# Reading an antibody interface on a DUF4258 protein, substitution by substitution

The antibody Fv in this run covered a mixed surface of a DUF4258 domain-containing protein: the N-terminal tail, one side of a helix, a stretch of strands and an acidic loop. Nothing was measured in a lab; all structures and binding effects are computed predictions.

Target: MVAMKFKCTQYFQAVRTRPDRAMIEDDWILRTLQSPDHEVIQADGRIRRWKRIEEREGRYLRVILLPDGETVHNAFFDRRFKL

Starting Fv: VH: QVQLQQSDAELVKPGASVKISCKASGYTLMVNVIHWVKQKPEQGLEWIGYINPNRGKTKYNEKFKGKATLTADKSSSTAYMQLNSLTSEDSAVYFCKMQFGAYWGQGTTLTVSS VL: DIVMTQSQKFMSTSLGNRVSVTCKASQNINERLAWFQQKPGQSPKTLIYSADIRQSGVPDRFTGSGSGTDFTLTINNVQSEDLAEYFCQQDNGSSYTFGGGTKLEIK

This is the structural model for those sequences.
């Protein structure tokens, strides 16, 4: 199933209802895709993007794309990330 | 800041081929899908296709299969579009754009003239 | 293919007015729609993505709305620099199609 604002995996849809993920807004995910502060390609071709989210005390949101560069697989606040 | 810089305008004869470049700065090209778009005067925008430089994967609008070939060079952060067997119908401005992000290239004008 | 239709090719308005540009998809595209502005002699610029999210740097007077098949770009308090052509584009499928465009004139 494709999310209304962006493509995503079934895993993403399932985990976003969890209490630690439910507060993550689509707008924050899309901002991270549109203008990331940092990005890395993983060895398996997946792409990690991070964005500072001012609405959440400047915490960094990590968004993971599949190798196709379009499909969102995961999103969560990454407390270990530092620029 | 991300910028897309396209190659200069081209004036070519019918039947020739041309290769238009799109160089990314600010991001590595490897992490963004690059789309190509055609615009003729007084007409709308037509999607030509995209390339995923990370994997080299392409997808084409059926109308442009056989006309356009998309490639990328990861080391130079440059995407390319080759147009074959040019006719006057190929005269247009061609844009590259990122899948995500605000920026389009400045456009490359192609004029096919005998 | 998903056909994107902008039924009004031209619109005319006055400074300070509110104008609405419409875009209709031939099938459900959820909220996978973008709006672009193209001023004369320039490349297009992204205004709105995912139906209703403004791109960074776009004035608040531009708003996007709609989902499914019917979408609207609303320009409040029209300014002289808003003279442009406006295009919608869908990215819900494996193809990416544009509307035919709407040229906004300011009297």
């Amino acid at each position: 199933m494709v999310a209304m604002k962006f493509k995503c995996t079934q895993y993403f849809q399932a985990v976003r209802t969890r209490p630690d993920r439910a507060m993550i807004e689509d707008d924050w995910i899309l901002r991270t895709l549109q203008s990331p502060d940092h990005e890395v390609i993983q060895a398996d071709g997946r792409i990690r993007r991070w964005k500072r989210i001012e609405e959440r005390e400047g915490r960094y949101l990590r968004v993971i794309l599949l190798p196709d560069g379009e499909t969102v697989h995961n999103a969560f606040f990454d407390r270990r990330f530092k620029l | 800041q991300v910028q897309l810089q396209q190659s200069d305008a081209e004036l070519v004869k019918p039947g020739a081929s041309v290769k238009i470049s799109c160089k990314a700065s600010g991001y590595t090209l490897m992490v963004n899908v690059i789309h190509w778009v055609k615009q003729k005067p007084e007409q709308g925008l037509e999607w030509i296709g995209y390339i995923n430089p990370n994997r080299g994967k392409t997808k084409y609008n059926e109308k442009f299969k056989g006309k356009a070939t998309l490639t990328a060079d990861k080391s130079s952060s440059t995407a390319y579009m080759q147009l074959n067997s040019l006719t006057s119908e190929d005269s247009a401005v061609y844009f590259c754009k990122m899948q995500f992000g605000a920026y389009w290239g400045q456009g490359t004008t192609l004029t096919v003239s005998s | 293919d998903i056909v994107m239709t902008q039924s009004q090719k031209f619109m005319s308005t006055s400074l300070g007015n509110r104008v609405s540009v419409t875009c209709k998809a031939s099938q459900n595209i959820n909220e996978r729609l973008a709006w672009f502005q193209q001023k004369p002699g320039q490349s297009p610029k992204t205004l709105i993505y995912s139906a209703d999210i403004r791109q960074s740097g776009v004035p608040d007077r531009f708003t996007g709305s709609g989902s499914g098949t019917d979408f609207t770009l609303t320009i409040n308090n029209v300014q002289s620099e808003d003279l442009a052509e406006y295009f919608c584009q869908q990215d819900n499928g494996s193809s990416y199609t544009f509307g035919g465009g709407t040229k906004l004139e300011i009297k």

Binder residues are marked HC (heavy chain) or LC (light chain) and numbered sequentially along each chain; unmarked residues belong to the target. The starting Fv served as the first lead.

## HC V31G, LC E31M, LC I53F

HC V31 rested on E39 and I41, LC E31 formed a salt bridge with K5, and LC I53 touched D27 and L30. Predicted binding improved, making this mutant the current lead. HC G31 hydrogen-bonded to E39 and R49 through its backbone, while LC M31 gave up the salt bridge but kept a backbone bond to M4. LC F53 reached R31 and Q34 too, so broader helix coverage may have helped.

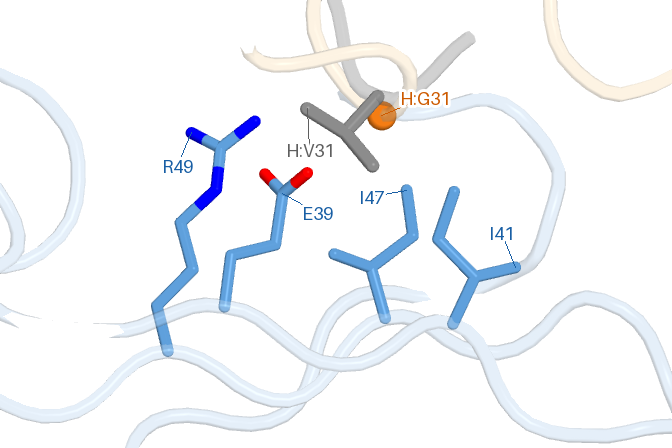
HC V31G near E39, I41 and R49, with the old side chain gray, the new one orange and target residues blue. The close-ups each come from a single predicted structure, whose polar contacts are dashed; the text goes by what most predictions agree on, which may be fewer bonds.

## LC R32A, LC Q55D, LC Y96N

LC R32 lay along K5, F6 and K7, while LC Q55 and LC Y96 hydrogen-bonded to Q34 and E70, respectively. Computed binding went down. LC D55 still held Q34, but the other two replacements were apparently too short to reach their partners.

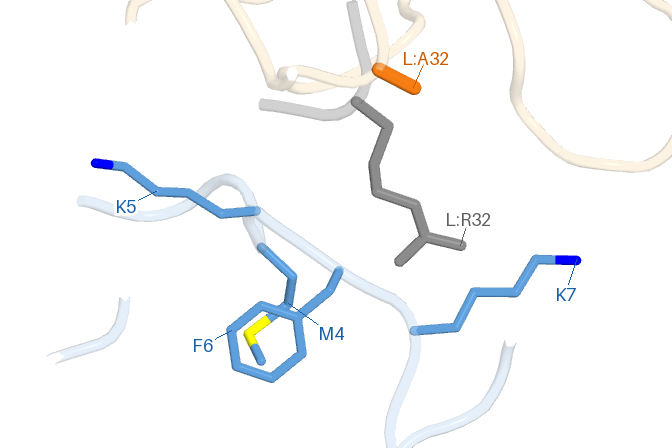
LC R32A beside K5, F6 and K7.

## HC V33E, HC F100P, LC Y49L

HC V33 touched G69, HC F100 nestled against L33, Q34 and E70, and LC Y49 met L30. Predicted affinity fell sharply, and no reliable complex emerged. Losing two aromatic rings while adding an acid near D68 and E70 could explain it.

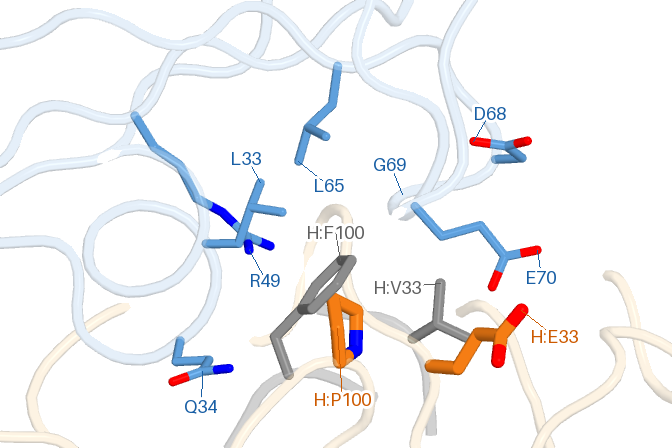
HC F100P and HC V33E near L33, Q34, G69 and E70.

## HC N32T, LC N30W, LC S50R

HC N32 grazed R49, LC N30 touched A3 and M4, and LC S50 bonded to the K5 backbone. The mutant came out far behind in the prediction, without a trustworthy placement. The larger LC side chains may have crowded the tail, with arginine also bringing positive charge near K5.

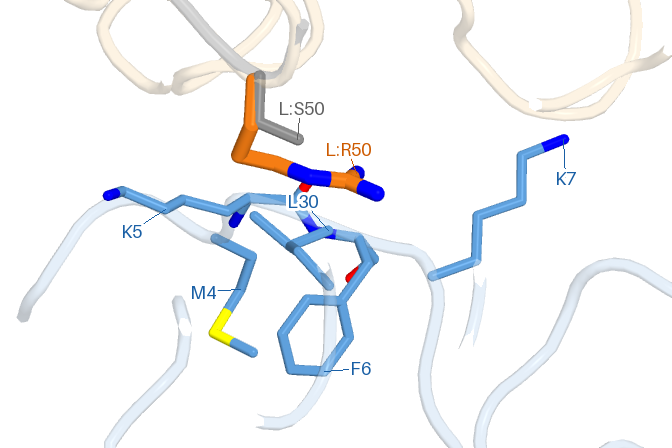
LC S50R near K5, F6 and L30, overlaid on the earlier design's pose.

## HC L29E, HC G31V, LC F53I

HC L29 had no lasting contact, HC G31 bonded to E39 and R49, and LC F53 lay across the helix. The modelled interface deteriorated badly. The two reversions gave up those hydrogen bonds and the reach to R31 and Q34. HC E29 also brushed E39, possibly adding repulsion.

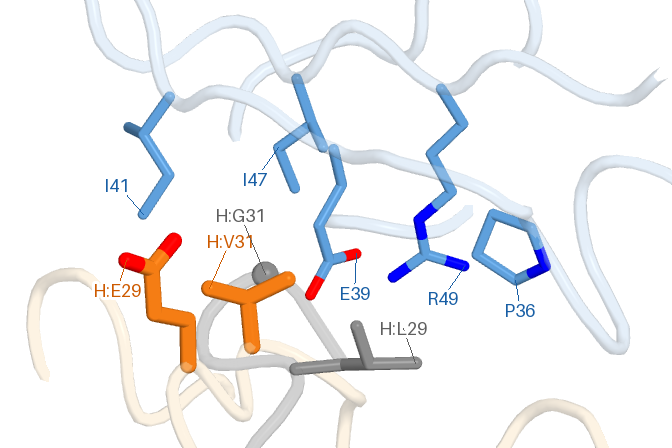
HC G31V and HC L29E near E39, I41 and R49.

## HC G31F, HC R55K, HC F100P

HC G31 held E39 and R49, HC R55 bonded to the backbone of A43 and D44, and HC F100 sat between L33, Q34 and E70. Predicted binding was greatly reduced, and the docking was uncertain. Proline was again a suspect, since it removed the ring and constrained CDR-H3.

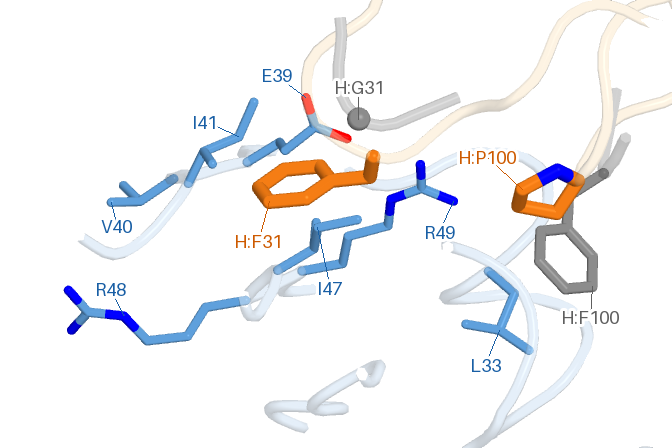
HC F100P and HC G31F near L33, E39 and I41, overlaid on the earlier design's pose.

## HC R55Y, HC F100L, LC Q55S

These substitutions replaced the contacts of HC R55 with A43 and D44, HC F100 with the helix and E70, and LC Q55 with Q34. Computed binding dropped steeply, with no dependable binding mode. Leucine may have been a poor stand-in for a flat ring, though two polar anchors changed with it.

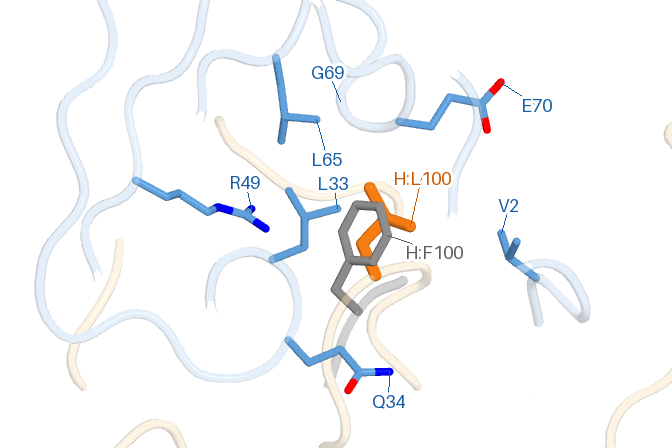
HC F100L near L33, Q34 and E70.

## HC G31L, HC F100Y, LC Y96W

HC G31 bonded to E39 and R49, while HC F100 and LC Y96 both met E70. Predicted binding was essentially unchanged, and the current lead stayed. HC L31 leaned on E39 and I41, and HC Y100 touched L33 and L65 and bonded to the E70 backbone. LC W96 lost E70, but LC R32 picked it up in a salt bridge, so gains and losses may have cancelled.

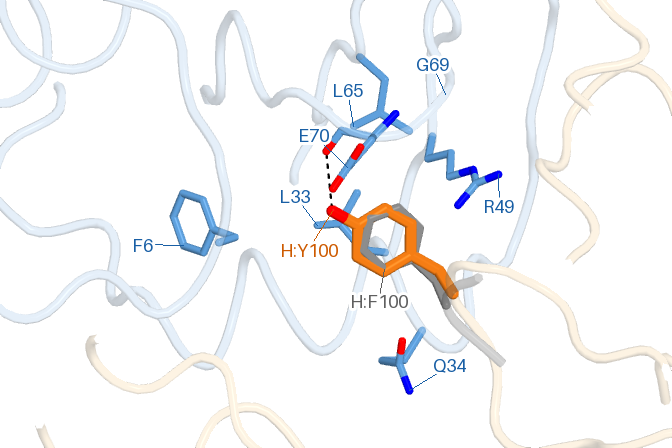
HC F100Y near L33, L65 and E70.

## HC N32W, LC F53Y, LC N92K

HC N32 and LC N92 only skimmed R49 and K7, respectively, whereas LC F53 covered D27, L30, R31 and Q34. Predicted affinity decreased. LC Y53 retained just D27 and L30, and the other replacements found no lasting partner. Reduced helix coverage was a plausible cause.

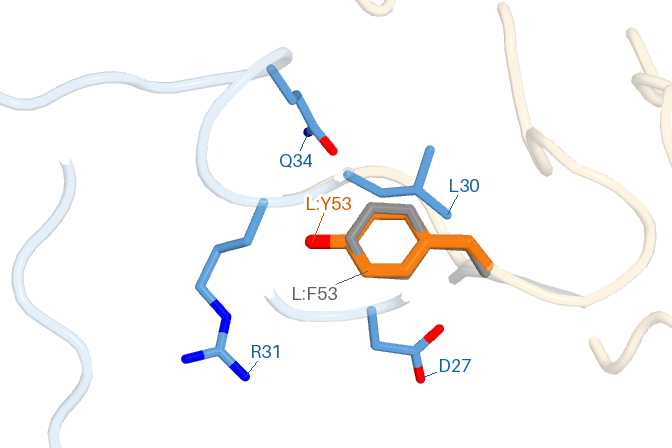
LC F53Y beside D27, L30, R31 and Q34.

## HC V33L, HC R55Y, LC M31F

HC V33 touched G69, HC R55 held the A43 and D44 backbone, and LC M31 bonded to M4, backbone to backbone. This mutant finished far behind in the prediction. HC L33 met E70, HC Y55 rested on G45 and LC F31 lay along the tail. Trading hydrogen bonds for bulk probably hurt.

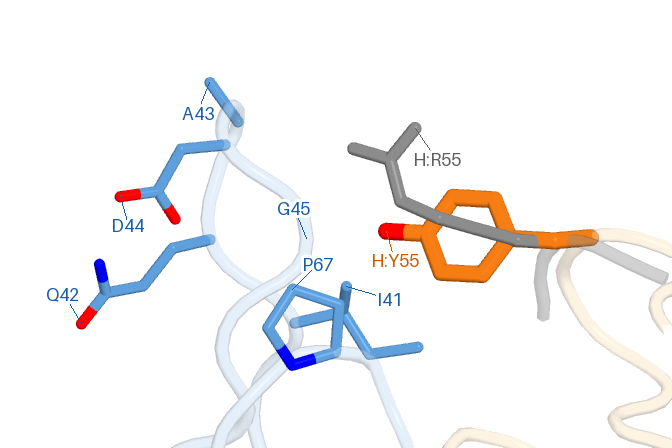
HC R55Y near A43, D44 and G45.

## HC V33Q, LC N30E, LC Y96R

HC V33 lay against G69, LC N30 touched A3 and M4, and LC Y96 hydrogen-bonded to E70. Computed binding went up, and this mutant became the current lead. HC Q33 bonded to E70 and the D68 backbone, LC R96 formed a salt bridge with E70, and LC E30 added a bond to the M4 backbone. Hydrogen-bond donors and positive charge likely suited the acidic loop.

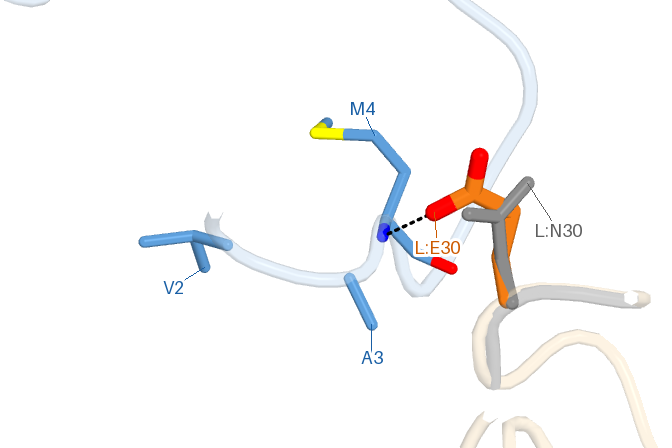
LC N30E beside V2, A3 and M4.

## HC L29A, HC M30K, LC M31I

HC L29 had no steady partner, HC M30 brushed E39 and I41, and LC M31 bonded to the M4 backbone. Predicted binding was much reduced. HC K30 gained a backbone bond to E39, but LC I31 lost the bond to M4 and LC E30 let go of the tail. Isoleucine's branching may have disturbed that backbone pairing.

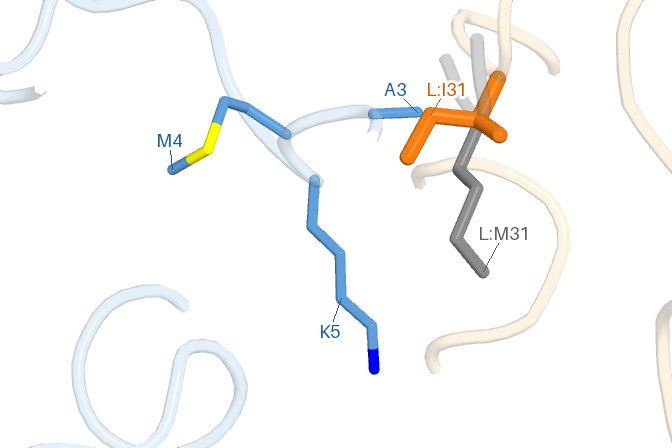
LC M31I beside A3, M4 and K5.

## LC E30F, LC R32D, LC F53W

LC E30 and LC R32 bonded to the backbone of M4 and F6, respectively, and LC F53 covered the helix. The modelled interface deteriorated markedly. LC W53 kept that coverage and added a bond to D27, but LC F30 and LC D32 largely left the tail, and LC M31 lost its M4 bond. The loosened tail seemed the likelier cause.

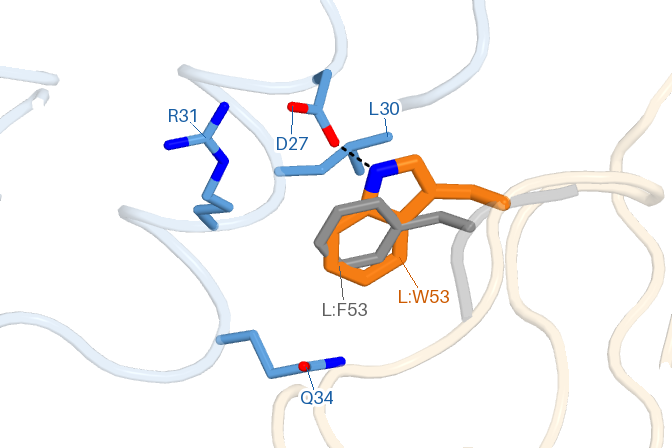
LC F53W beside D27, L30, R31 and Q34.

## HC Q99R, LC Y49F, LC S50N

HC Q99 grazed E70, LC Y49 touched L30, and LC S50 met K5 and L30. Predicted affinity decreased substantially. Yet HC R99 formed a salt bridge with E70, LC F49 added Q34 and LC N50 kept the old contacts. HC F100 lost E70 and LC E30 eased off M4, but the contacts did not clearly explain so large a drop.

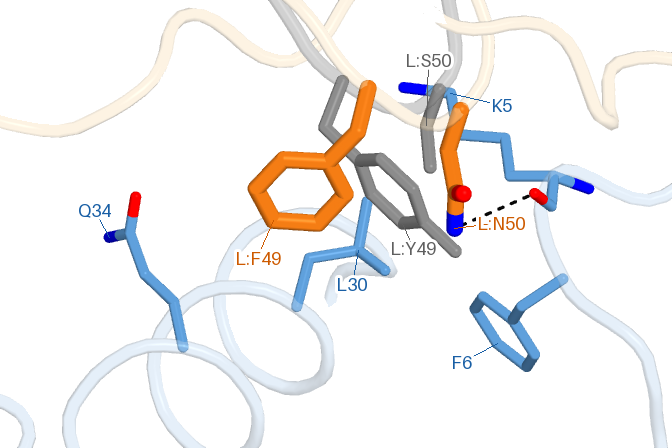
LC S50N and LC Y49F near K5, L30 and Q34.

## HC N32Y, HC R55K, HC G101T

HC N32 skimmed R49, HC R55 bonded to the D44 backbone, and HC G101 brushed Q34. Computed binding held about level, leaving the current lead in place. HC Y32 bonded to the backbone of L33 and Q34, HC K55 switched to A43, and HC T101 made no steady contact. HC N52 lost P67 and HC F100 lost E70, perhaps offsetting the gains.

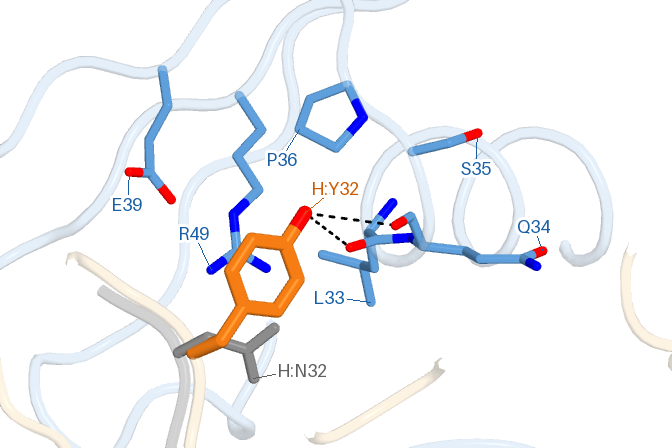
HC N32Y near L33, Q34, P36 and R49.

## HC N52D, HC G101L, LC Y49R

HC N52 bonded to the P67 backbone, HC G101 grazed Q34, and LC Y49 rested on L30. The prediction put this mutant far behind. All three replacements made faint contact at best. Aspartate cannot donate asparagine's hydrogen bond and was probably unwelcome near D68, while arginine may have suited the greasy L30 poorly.

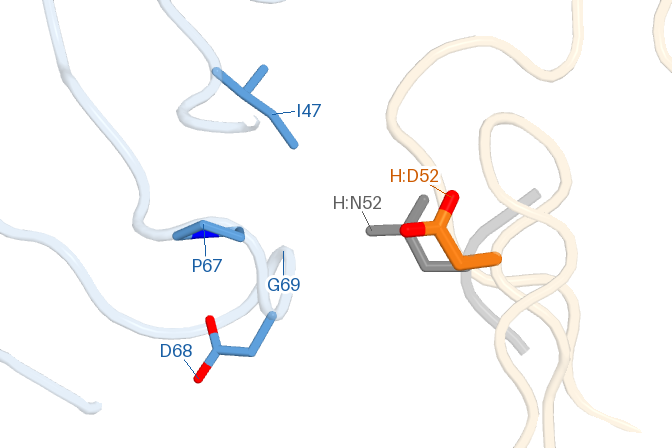
HC N52D near P67, D68 and G69.

## HC M30A, HC A102G, LC D91F

HC M30 brushed E39 and I41, while HC A102 and LC D91 had no lasting target contact. Predicted binding improved, and the mutant took over as the current lead. The replacements touched only lightly: HC A30 at E39 and I41, HC G102 at Q34, and LC F91 at K5, F6, K7 and E70. Removing an acid near E70 may have helped, though the contacts left the cause open.

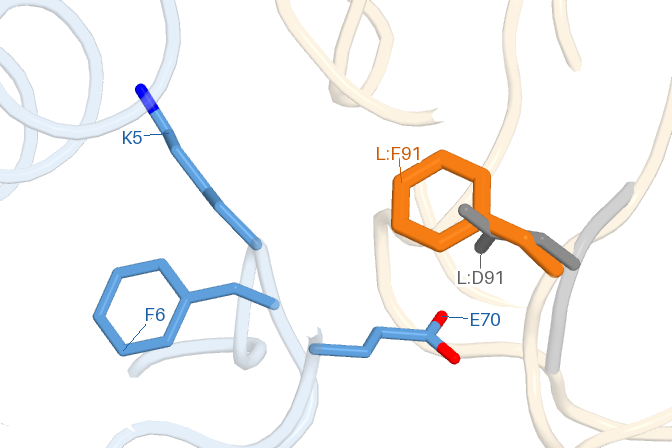
LC D91F near K5, F6 and E70.

## The final design and what the target wants

That last mutant was the best overall, with a confidently modelled interface and predicted binding far better than at the start. It carried HC M30A, HC V31G, HC V33Q, HC A102G, LC N30E, LC E31M, LC I53F, LC D91F and LC Y96R.

Final Fv: VH: QVQLQQSDAELVKPGASVKISCKASGYTLAGNQIHWVKQKPEQGLEWIGYINPNRGKTKYNEKFKGKATLTADKSSSTAYMQLNSLTSEDSAVYFCKMQFGGYWGQGTTLTVSS VL: DIVMTQSQKFMSTSLGNRVSVTCKASQNIEMRLAWFQQKPGQSPKTLIYSADFRQSGVPDRFTGSGSGTDFTLTINNVQSEDLAEYFCQQFNGSSRTFGGGTKLEIK

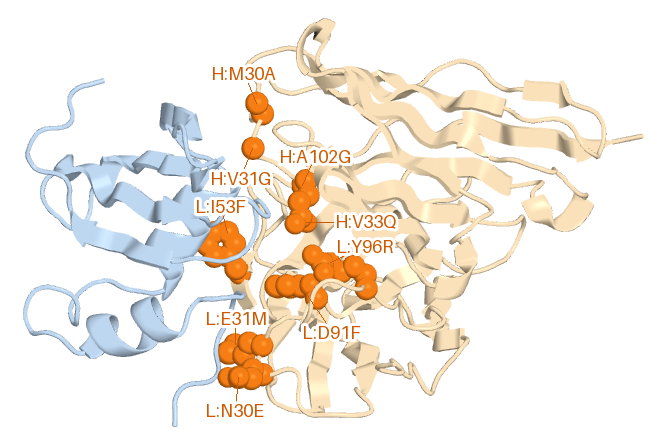
The final complex, with the target pale blue, the binder pale orange and side chains that differ from the start as orange spheres.

Substitutions always came in groups, so single-position preferences remain inferences. On the helix, the predictions favored aromatic rings: phenylalanine or tyrosine at HC 100 against L33, with LC F53 and LC Y49 over L30. Along the tail, they favored hydrogen bonds to the target backbone from LC E30, LC M31, LC R32 and LC S50. At the acidic loop, they favored donors at HC Q33 and HC N52, and LC R96 paired with E70. A basic side chain at HC 55 suited the A43 and D44 backbone.

The predictions argued against proline or leucine at HC 100, acids facing the acidic loop, and bulky or branched replacements that disturbed the tail's backbone bonds. An extra salt bridge to E70 did not guarantee better predicted binding.